Shaping a nanobody to a PadR-family protein

How can a few antibody loops grip a surface where glycine and proline lie among hydroxyl groups, aromatic rings and charged side chains? A binder must cover the nonpolar patches while giving buried polar groups partners to replace water. Here that surface belongs to a PadR N-terminal domain-containing transcription regulator from Bacillota, and it spans helices, strands and loops. All structures and outcomes below are computed, and none comes from an experiment.

Target sequence: MGGKSRGPLTEPMFYVLMAFLHGEMCGIDVAAFVEKKTRGRVKLGPGTLYTLLNKFQDEALIEEIDVEGRKRTYRLTAKGREAYEEELERLRACLRDAEEEEVL

Starting nanobody: QVQLQESGGGLVQAGGSLRLSCAASGSISKFYFLGWYRQAPGKLRELVAAIIKNIDNYYADSVKGRFTISRDNAKNTVYLQMNSLKAEDTAVYYCNAARVDDNELYEYWGQGTQVTVSS

Predicted structure:
């Protein structure tokens, strides 16, 4: 897998999109999912989290579906799922290439 | 590369006021997150207030009604107005800003400014 139209996602971006595969989430739910999924390897502070959510909303990768007070709930769009799947394919290709170099 | 520099900290008596400033070396208009954190000795750093794109300003419960965050895009400066200060507000206050360009996340921190509230 060589070229891509979007370019690689950063690790936090990949996991945030992955969270939304499980359904609608607010920011707190996303942060909790990512920390649990990665067993603490990826931790999202408020600045990073809200910056990513705003970026993804501006790019139409997620969309806001509800606001209850300060709680904003989002879901993955078709474009967002596509972005996730593209990155997943890139990672699979990288892993496949690396495995071809292993001697053990 | 954006640099953040805090100022306005110092010693103040309980009930007093301070205004913290965070001067950025570049434009702040495209930042998705502009915030103030604080950290007291032996405690975890906590978000105190933030301006978040497309969302109402955030305030920690402990500072609601007393602190106000604002910004001046022409001066590339973020402010924290702190009123009715209490001893528990004593901490180092850090400015924080985050943005995304070309699929890259950029997050910047200031060096911090000490706020000490004497009772």
């Amino acid at each position: 897998m060589g070229g891509k139209s979007r370019g690689p996602l950063t690790e936090p971006m990949f996991y945030v999109l992955m969270a939304f595969l499980h359904g609608e989430m607010c920011g707190i739910d996303v942060a909790a999912f990512v920390e649990k999924k990665t067993r603490g390897r990826v931790k999202l502070g408020p600045g990073t989290l809200y910056t990513l959510l705003n970026k993804f909303q501006d790019e139409a990768l997620i969309e806001e579906i509800d606001v209850e007070g300060r709680k904003r709930t989002y879901r993955l769009t078709a474009k967002g799922r596509e972005a996730y799947e593209e990155e997943l394919e890139r990672l699979r290709a990288c892993l496949r290439d690396a495995e071809e170099e292993e001697v053990l | 590369q954006v640099q953040l520099q805090e100022s306005g900290g110092g010693l103040v008596q309980a009930g007093g006021s301070l205004r913290l400033s965070c001067a950025a070396s570049g434009s702040i208009s495209k930042f998705y997150f502009l915030g103030w954190y604080r950290q007291a000795p032996g405690k975890l750093r906590e978000l105190v207030a933030a301006i978040i794109k497309n969302i109402d300003n955030y305030y920690a419960d402990s500072v609601k009604g007393r602190f106000t965050i604002s910004r001046d895009n022409a001066k590339n400066t973020v402010y924290l107005q702190m009123n009715s200060l209490k001893a528990e507000d004593t901490a180092v206050y850090y400015c924080n800003a985050a943005r995304v360009d070309d699929n890259e996340l950029y997050e910047y921190w200031g060096q911090g400014t000490q706020v000490t509230v004497s009772s």

Numbering is sequential along each chain and follows no antibody scheme. Every substitution is in the nanobody, and each variant is built on and compared with the running best.

What does Tyr32Leu do in CDR1? Predicted binding is reduced. The tyrosine lies against target Thr51, Asn54 and Lys55 and hydrogen-bonds to target Asp58. Leucine cannot make that bond, but the variant's placement is too uncertain to say which contacts survive. The starting design remains the running best.

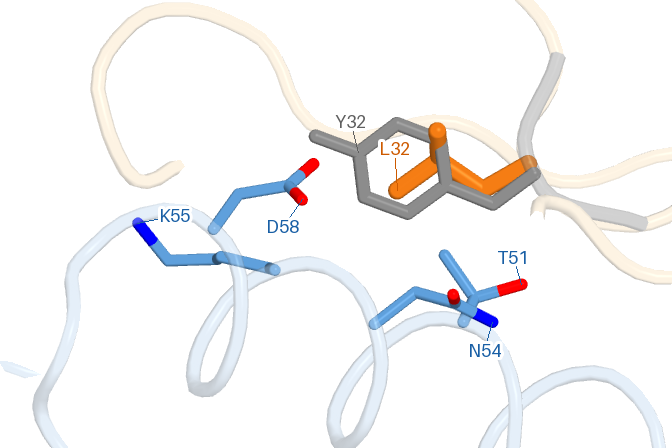
Tyr32Leu, with the old side chain in gray, the new one in orange, and target Thr51, Asn54, Lys55 and Asp58 in blue. Each close-up shows one of several predicted models, with close polar atoms joined by dashes; the text counts only contacts that most of the models share.

How does Ile55Tyr fare in CDR2? It is expected to enhance affinity greatly and becomes the running best. Like isoleucine, tyrosine packs against target Tyr50 and Arg72, but it adds a hydrogen bond to target Tyr74. A broad ring with a polar tip plausibly suits these flat side chains. Nanobody Leu105 also gains contact with target Leu52.

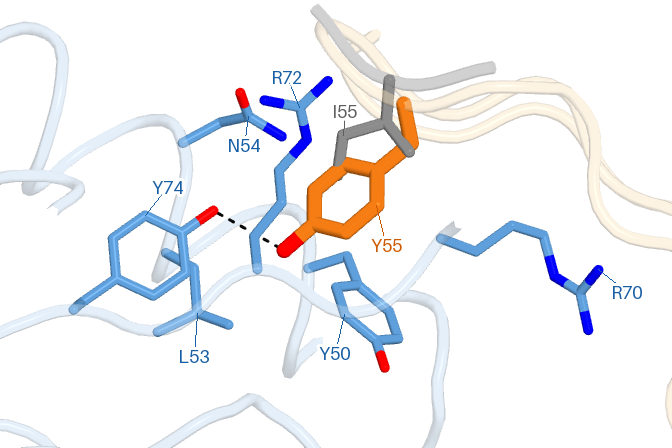
Ile55Tyr with target Tyr50, Arg72 and Tyr74.

What comes of Tyr55Arg/Ala98Asn? The pair is predicted to be deleterious. Arg55 still meets target Tyr50 and Arg72 and trades the Tyr74 bond for one to the target's Arg70 backbone, but it brings positive charge close to Arg72. In CDR3, Asn98 keeps alanine's contact with target Gly47 and adds Thr51. Repulsion is a plausible cause, though this variant cannot separate the substitutions.

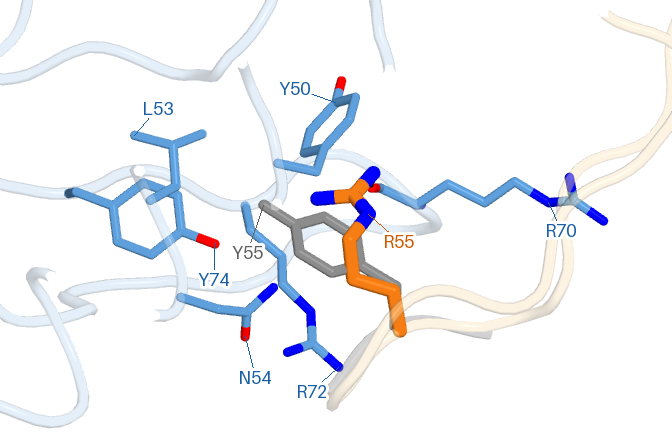
Tyr55Arg with target Tyr50, Arg70, Arg72 and Tyr74.

What about Asp56Pro/Val100Ala? Predicted binding is improved, and both are carried forward. Asp56 in CDR2 only grazes target Arg70, whereas Pro56 hydrogen-bonds to it through the backbone, perhaps helped by a stiffer loop. Ala100 keeps valine's contact with target Lys55 while CDR3 rearranges. Its Asp102 backbone now bonds to Lys55, its Asn103 switches from Lys55 to the target's Arg6 backbone, and its Leu105 leaves target Thr48 and Thr51 for Met13. Neither substitution can claim the gain alone.

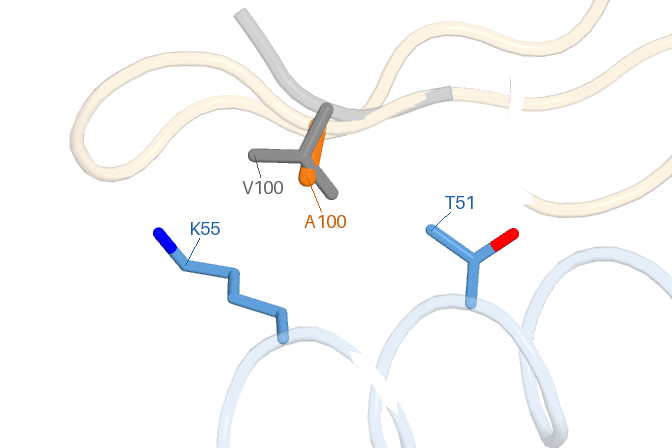
Val100Ala with target Thr51 and Lys55.

Where does Tyr32Ser/Asn57Gly lead? This variant is inferior by the score. Serine reaches only target Thr51, giving up Asn54, Lys55 and the bond to Asp58. In CDR2, glycine loses the backbone hydrogen bond that Asn57 makes to target Arg70. Either loss could matter.

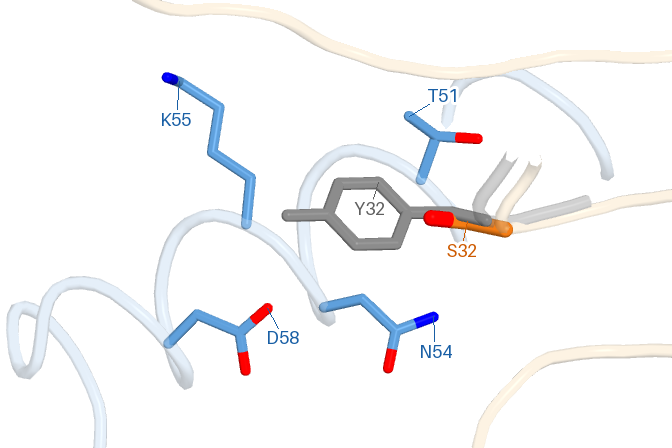
Tyr32Ser with target Thr51, Asn54, Lys55 and Asp58.

What is the effect of Phe33Leu in CDR1? It is expected to reduce affinity sharply. Phenylalanine covers target Pro46 and Gly47, while leucine touches only Gly47, and nanobody Glu107 loses its hydrogen bond to target Thr48. Proline and glycine offer a shallow surface that a flat ring probably fits better than a branched chain.

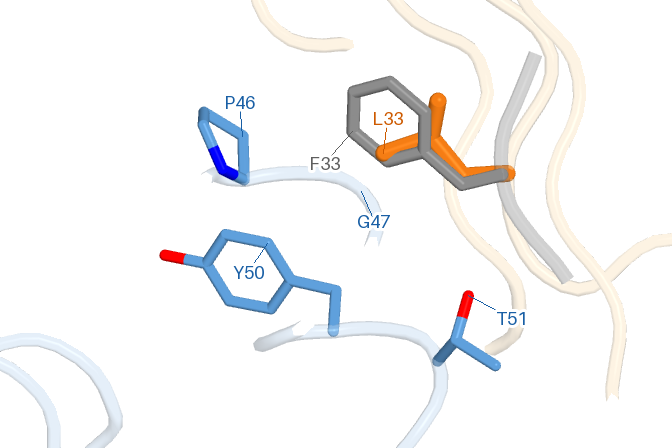
Phe33Leu with target Pro46 and Gly47.

How does Ala98Asn behave alone? It is predicted to be beneficial and joins the running best. Both side chains rest on target Gly47. Elsewhere, nanobody Tyr32 gains packing against target Asp58 and the Glu107 bond to target Thr48 disappears, so the contacts offer no clear explanation. The result points to Arg55 as the liability in the earlier pair, although the background has since changed.

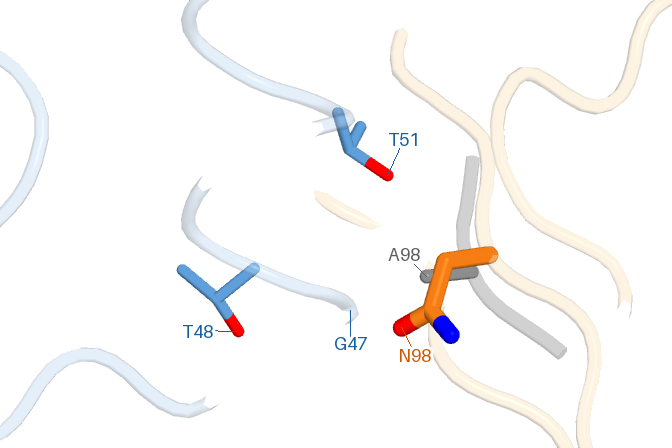
Ala98Asn with target Gly47, Thr48 and Thr51.

Does Asp102Glu in CDR3 make a difference? Predicted binding is essentially unchanged, so aspartate stays. Glu102 keeps the backbone bond to target Lys55 and adds one to Arg6, and nanobody Asp101 also bonds to Lys55 through its backbone. Meanwhile, nanobody Asn103 loses its bonds to the backbone of target Arg6, Gly7 and Pro8. The gains and losses may cancel.

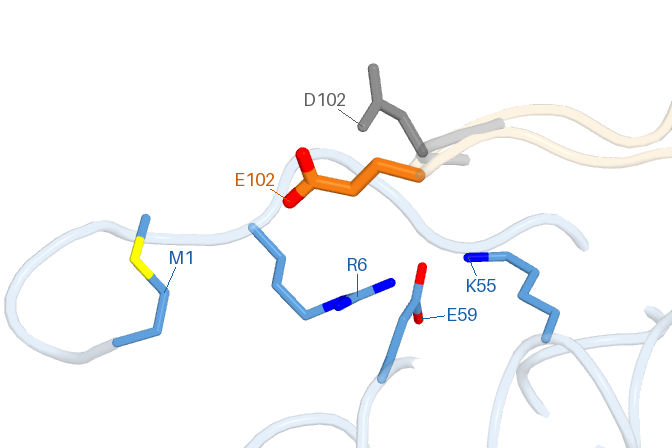
Asp102Glu with target Arg6, Lys55 and Glu59.

What follows from Tyr32Glu/Asn57Ile? Together they are predicted to be harmful. Ile57 preserves the backbone bond to target Arg70. Glu32 touches target Thr51 and Asn54 but loses Lys55 and Asp58. A carboxylate is a poor replacement for a hydroxyl facing aspartate, which makes position 32 the likelier, though unproven, cause.

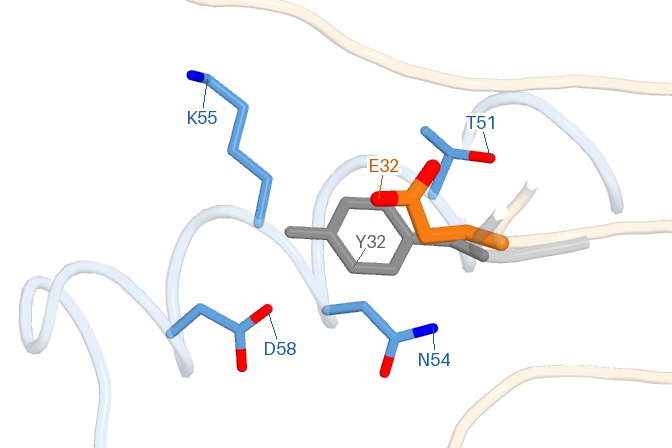
Tyr32Glu with target Thr51, Asn54, Lys55 and Asp58.

How is Arg99Tyr received in CDR3? It is predicted to be neutral and is not kept. Either side chain merely brushes target Thr51, so exchanging a charge for a ring probably has little to act on.

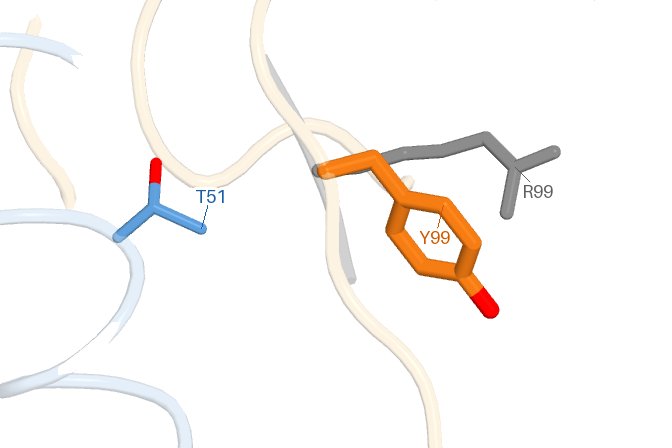
Arg99Tyr with target Thr51.

What happens with Ile52Thr in CDR2? The variant is expected to reduce affinity. Both residues pack against target Tyr50, so no contact is obviously lost. Threonine is smaller and more polar, and may cover the aromatic ring less well.

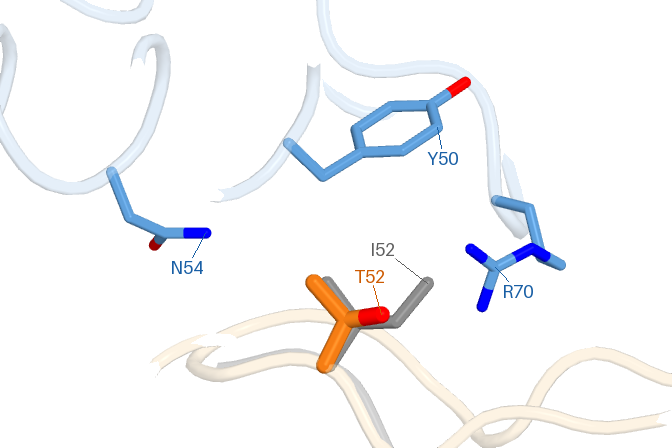
Ile52Thr with target Tyr50, Asn54 and Arg70.

How does Asn57Lys/Ala100Leu compare? It is far inferior by the score. Lys57 retains the backbone bond to target Arg70, and Leu100 adds target Thr51 to its Lys55 contact. However, nanobody Tyr32 stops packing on target Asp58, and the bonds from nanobody Asp102 to target Lys55 and from nanobody Asn103 to target Gly7 vanish. Leucine may displace CDR3, or lysine may be unwelcome near arginine.

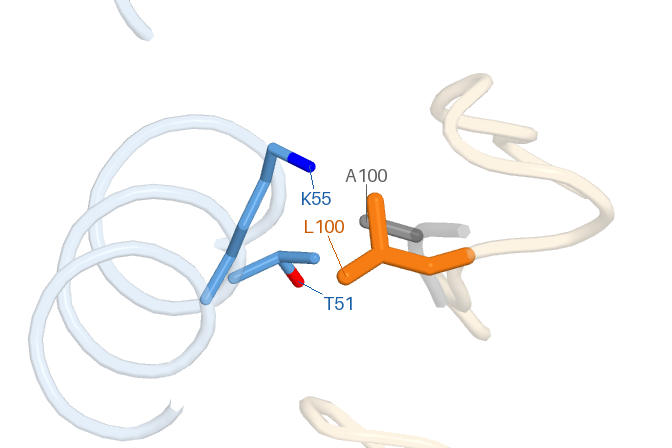
Ala100Leu with target Thr51 and Lys55.

What does Tyr58Arg bring to CDR2? Predicted binding is reduced. The tyrosine packs against target Arg70, whereas arginine only skims target Pro46 and Tyr50, and nanobody Pro56 loses its backbone bond to Arg70. A neutral ring seems a better neighbor for that arginine than another positive charge.

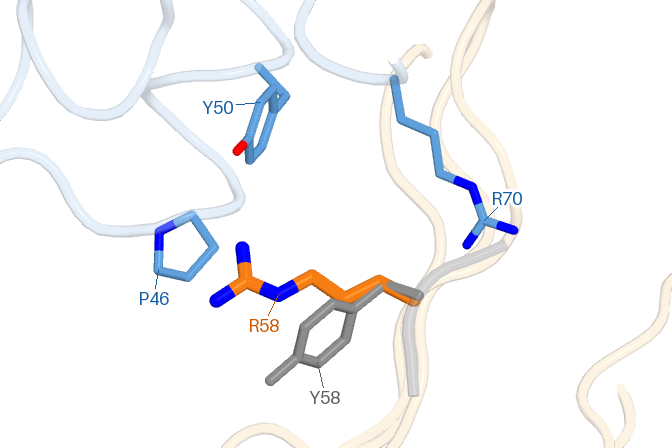
Tyr58Arg with target Pro46, Tyr50 and Arg70.

What does the combination Arg99Tyr/Asp102Glu give? It is predicted to be harmless but no advance, and is set aside. Position 99 still hardly meets target Thr51, and position 102 keeps its backbone bond to target Lys55. Nanobody Tyr32 loses its packing on target Asp58 with no evident cost.

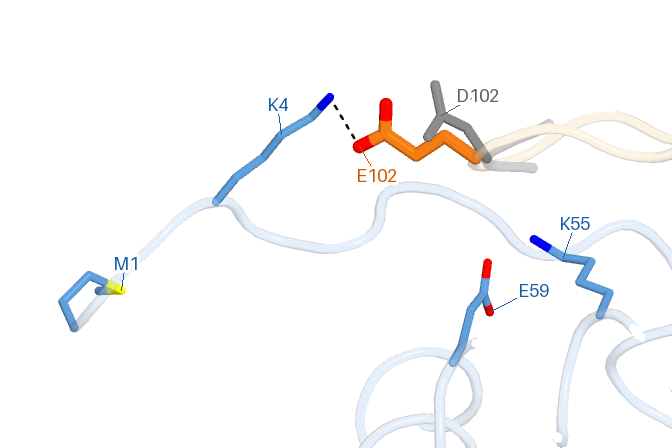
Asp102Glu with target Lys4, Lys55 and Glu59.

How does Ile52Leu/Asn57Tyr turn out? The pair is predicted to be strongly deleterious. Leu52 still meets target Tyr50, and Tyr57 keeps the backbone bond to target Arg70. Nanobody Phe33 gains Tyr50, but nanobody Lys53 loses its packing and backbone bond to target Asn54, and Tyr32 no longer packs on target Asp58. The altered shapes may shift CDR2, though the blame cannot be divided.

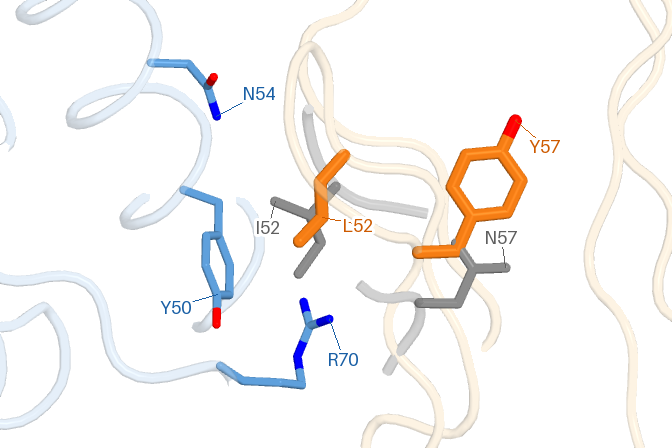
Ile52Leu/Asn57Tyr with target Tyr50, Asn54 and Arg70.

What results from Tyr32Asn/Ala100Val? Predicted binding is about the same, and the running best stands. Asn32 gives up target Lys55 and Asp58 but keeps Thr51 and Asn54, now hydrogen-bonding to the latter, while the nanobody's own Asn54 loses its bond to that residue. Val100 adds target Thr51, and nanobody Asn103 exchanges bonds to the target's Arg6 and Gly7 backbone for contacts with Met13 and Lys55. Tyrosine is thus replaceable in this setting, perhaps because new contacts compensate.

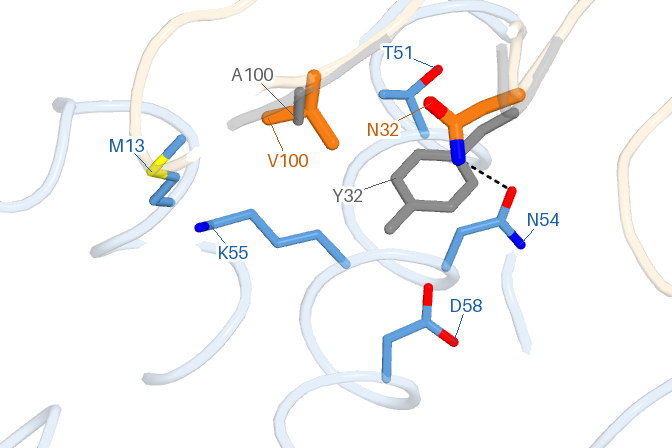
Tyr32Asn/Ala100Val with target Met13, Thr51, Asn54, Lys55 and Asp58.

What does Asn57Phe do by itself? It is predicted to be neutral, and asparagine stays. The bond to target Arg70 comes from the backbone and survives the exchange. Bulk here is therefore unlikely to explain the Ile52Leu/Asn57Tyr result alone, which casts suspicion on Leu52.

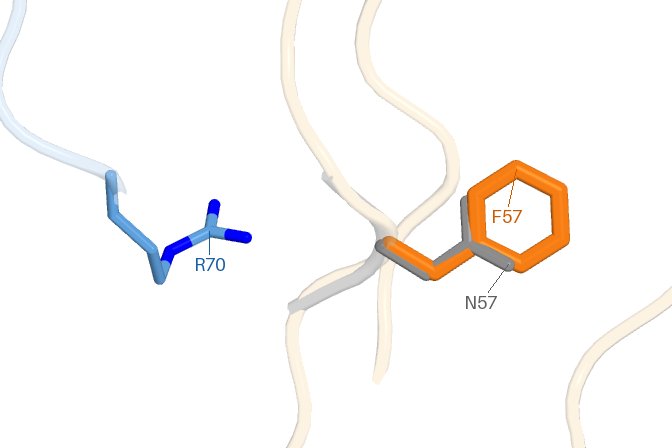
Asn57Phe with target Arg70.

And Tyr55Lys/Tyr58Arg? This variant is expected to reduce affinity greatly. Lys55 in the nanobody keeps contact with target Arg72 and the bond to Tyr74 but leaves Tyr50, and Arg58 abandons target Arg70. Nanobody Phe33 gains Tyr50, while Lys53 loses target Asn54 and Tyr32 its packing on target Asp58. The drop exceeds that of Tyr58Arg alone, suggesting that a bond to Tyr74 does not make up for trading the ring for a positive charge.

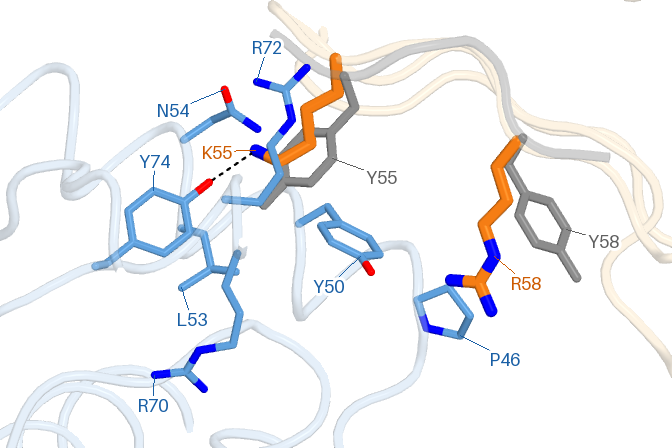
Tyr55Lys/Tyr58Arg with target Tyr50, Arg70, Arg72 and Tyr74.

What is the outcome of Tyr32Leu/Tyr55Phe? Predicted binding is reduced. Leu32 keeps target Thr51 and Asn54 but loses Lys55 and Asp58. Phe55 packs on target Tyr50 and Arg72 yet cannot bond to Tyr74. Since Tyr32Leu is already predicted to be harmful alone, the value of the hydroxyl at position 55 remains unsettled.

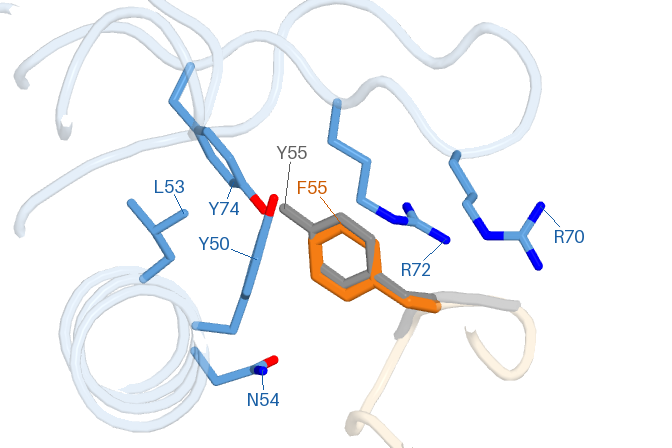
Tyr55Phe with target Tyr50, Arg72 and Tyr74.

The best design overall carries Ile55Tyr/Asp56Pro/Ala98Asn/Val100Ala. It is far superior to the start by the score, and its interface is modelled with confidence.

Final nanobody: QVQLQESGGGLVQAGGSLRLSCAASGSISKFYFLGWYRQAPGKLRELVAAIIKNYPNYYADSVKGRFTISRDNAKNTVYLQMNSLKAEDTAVYYCNANRADDNELYEYWGQGTQVTVSS

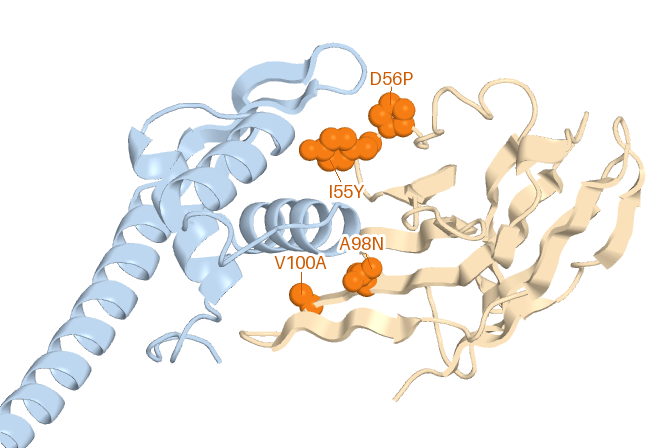
The final complex, with the target in pale blue, the nanobody in pale orange, and side chains that differ from the start as orange spheres.

What, then, does this target want? The predictions favor aromatic side chains on the nanobody: Phe33 over target Pro46 and Gly47, Tyr55 against target Tyr50, Arg72 and Tyr74, and Tyr58 on target Arg70. They prefer isoleucine at 52, against target Tyr50. At 32 they favor a neutral side chain able to hydrogen-bond to the target helix, with tyrosine the best supported and asparagine tolerated alongside Val100. Nanobody Lys53 forms a salt bridge with target Asp58 and Asn103 binds the target's N-terminal loop, though neither is varied.

The predictions also favor Asn98, and Pro56 together with Ala100, while leaving some freedom at 57, 99 and 102. They argue against removing the ring at 33, putting threonine at 52 or leucine at 32, and placing positive charge at 55 or 58 near the target's arginines. Leucine at 52 or 100 and serine or glutamate at 32 also look unfavorable, although that evidence comes only from paired substitutions.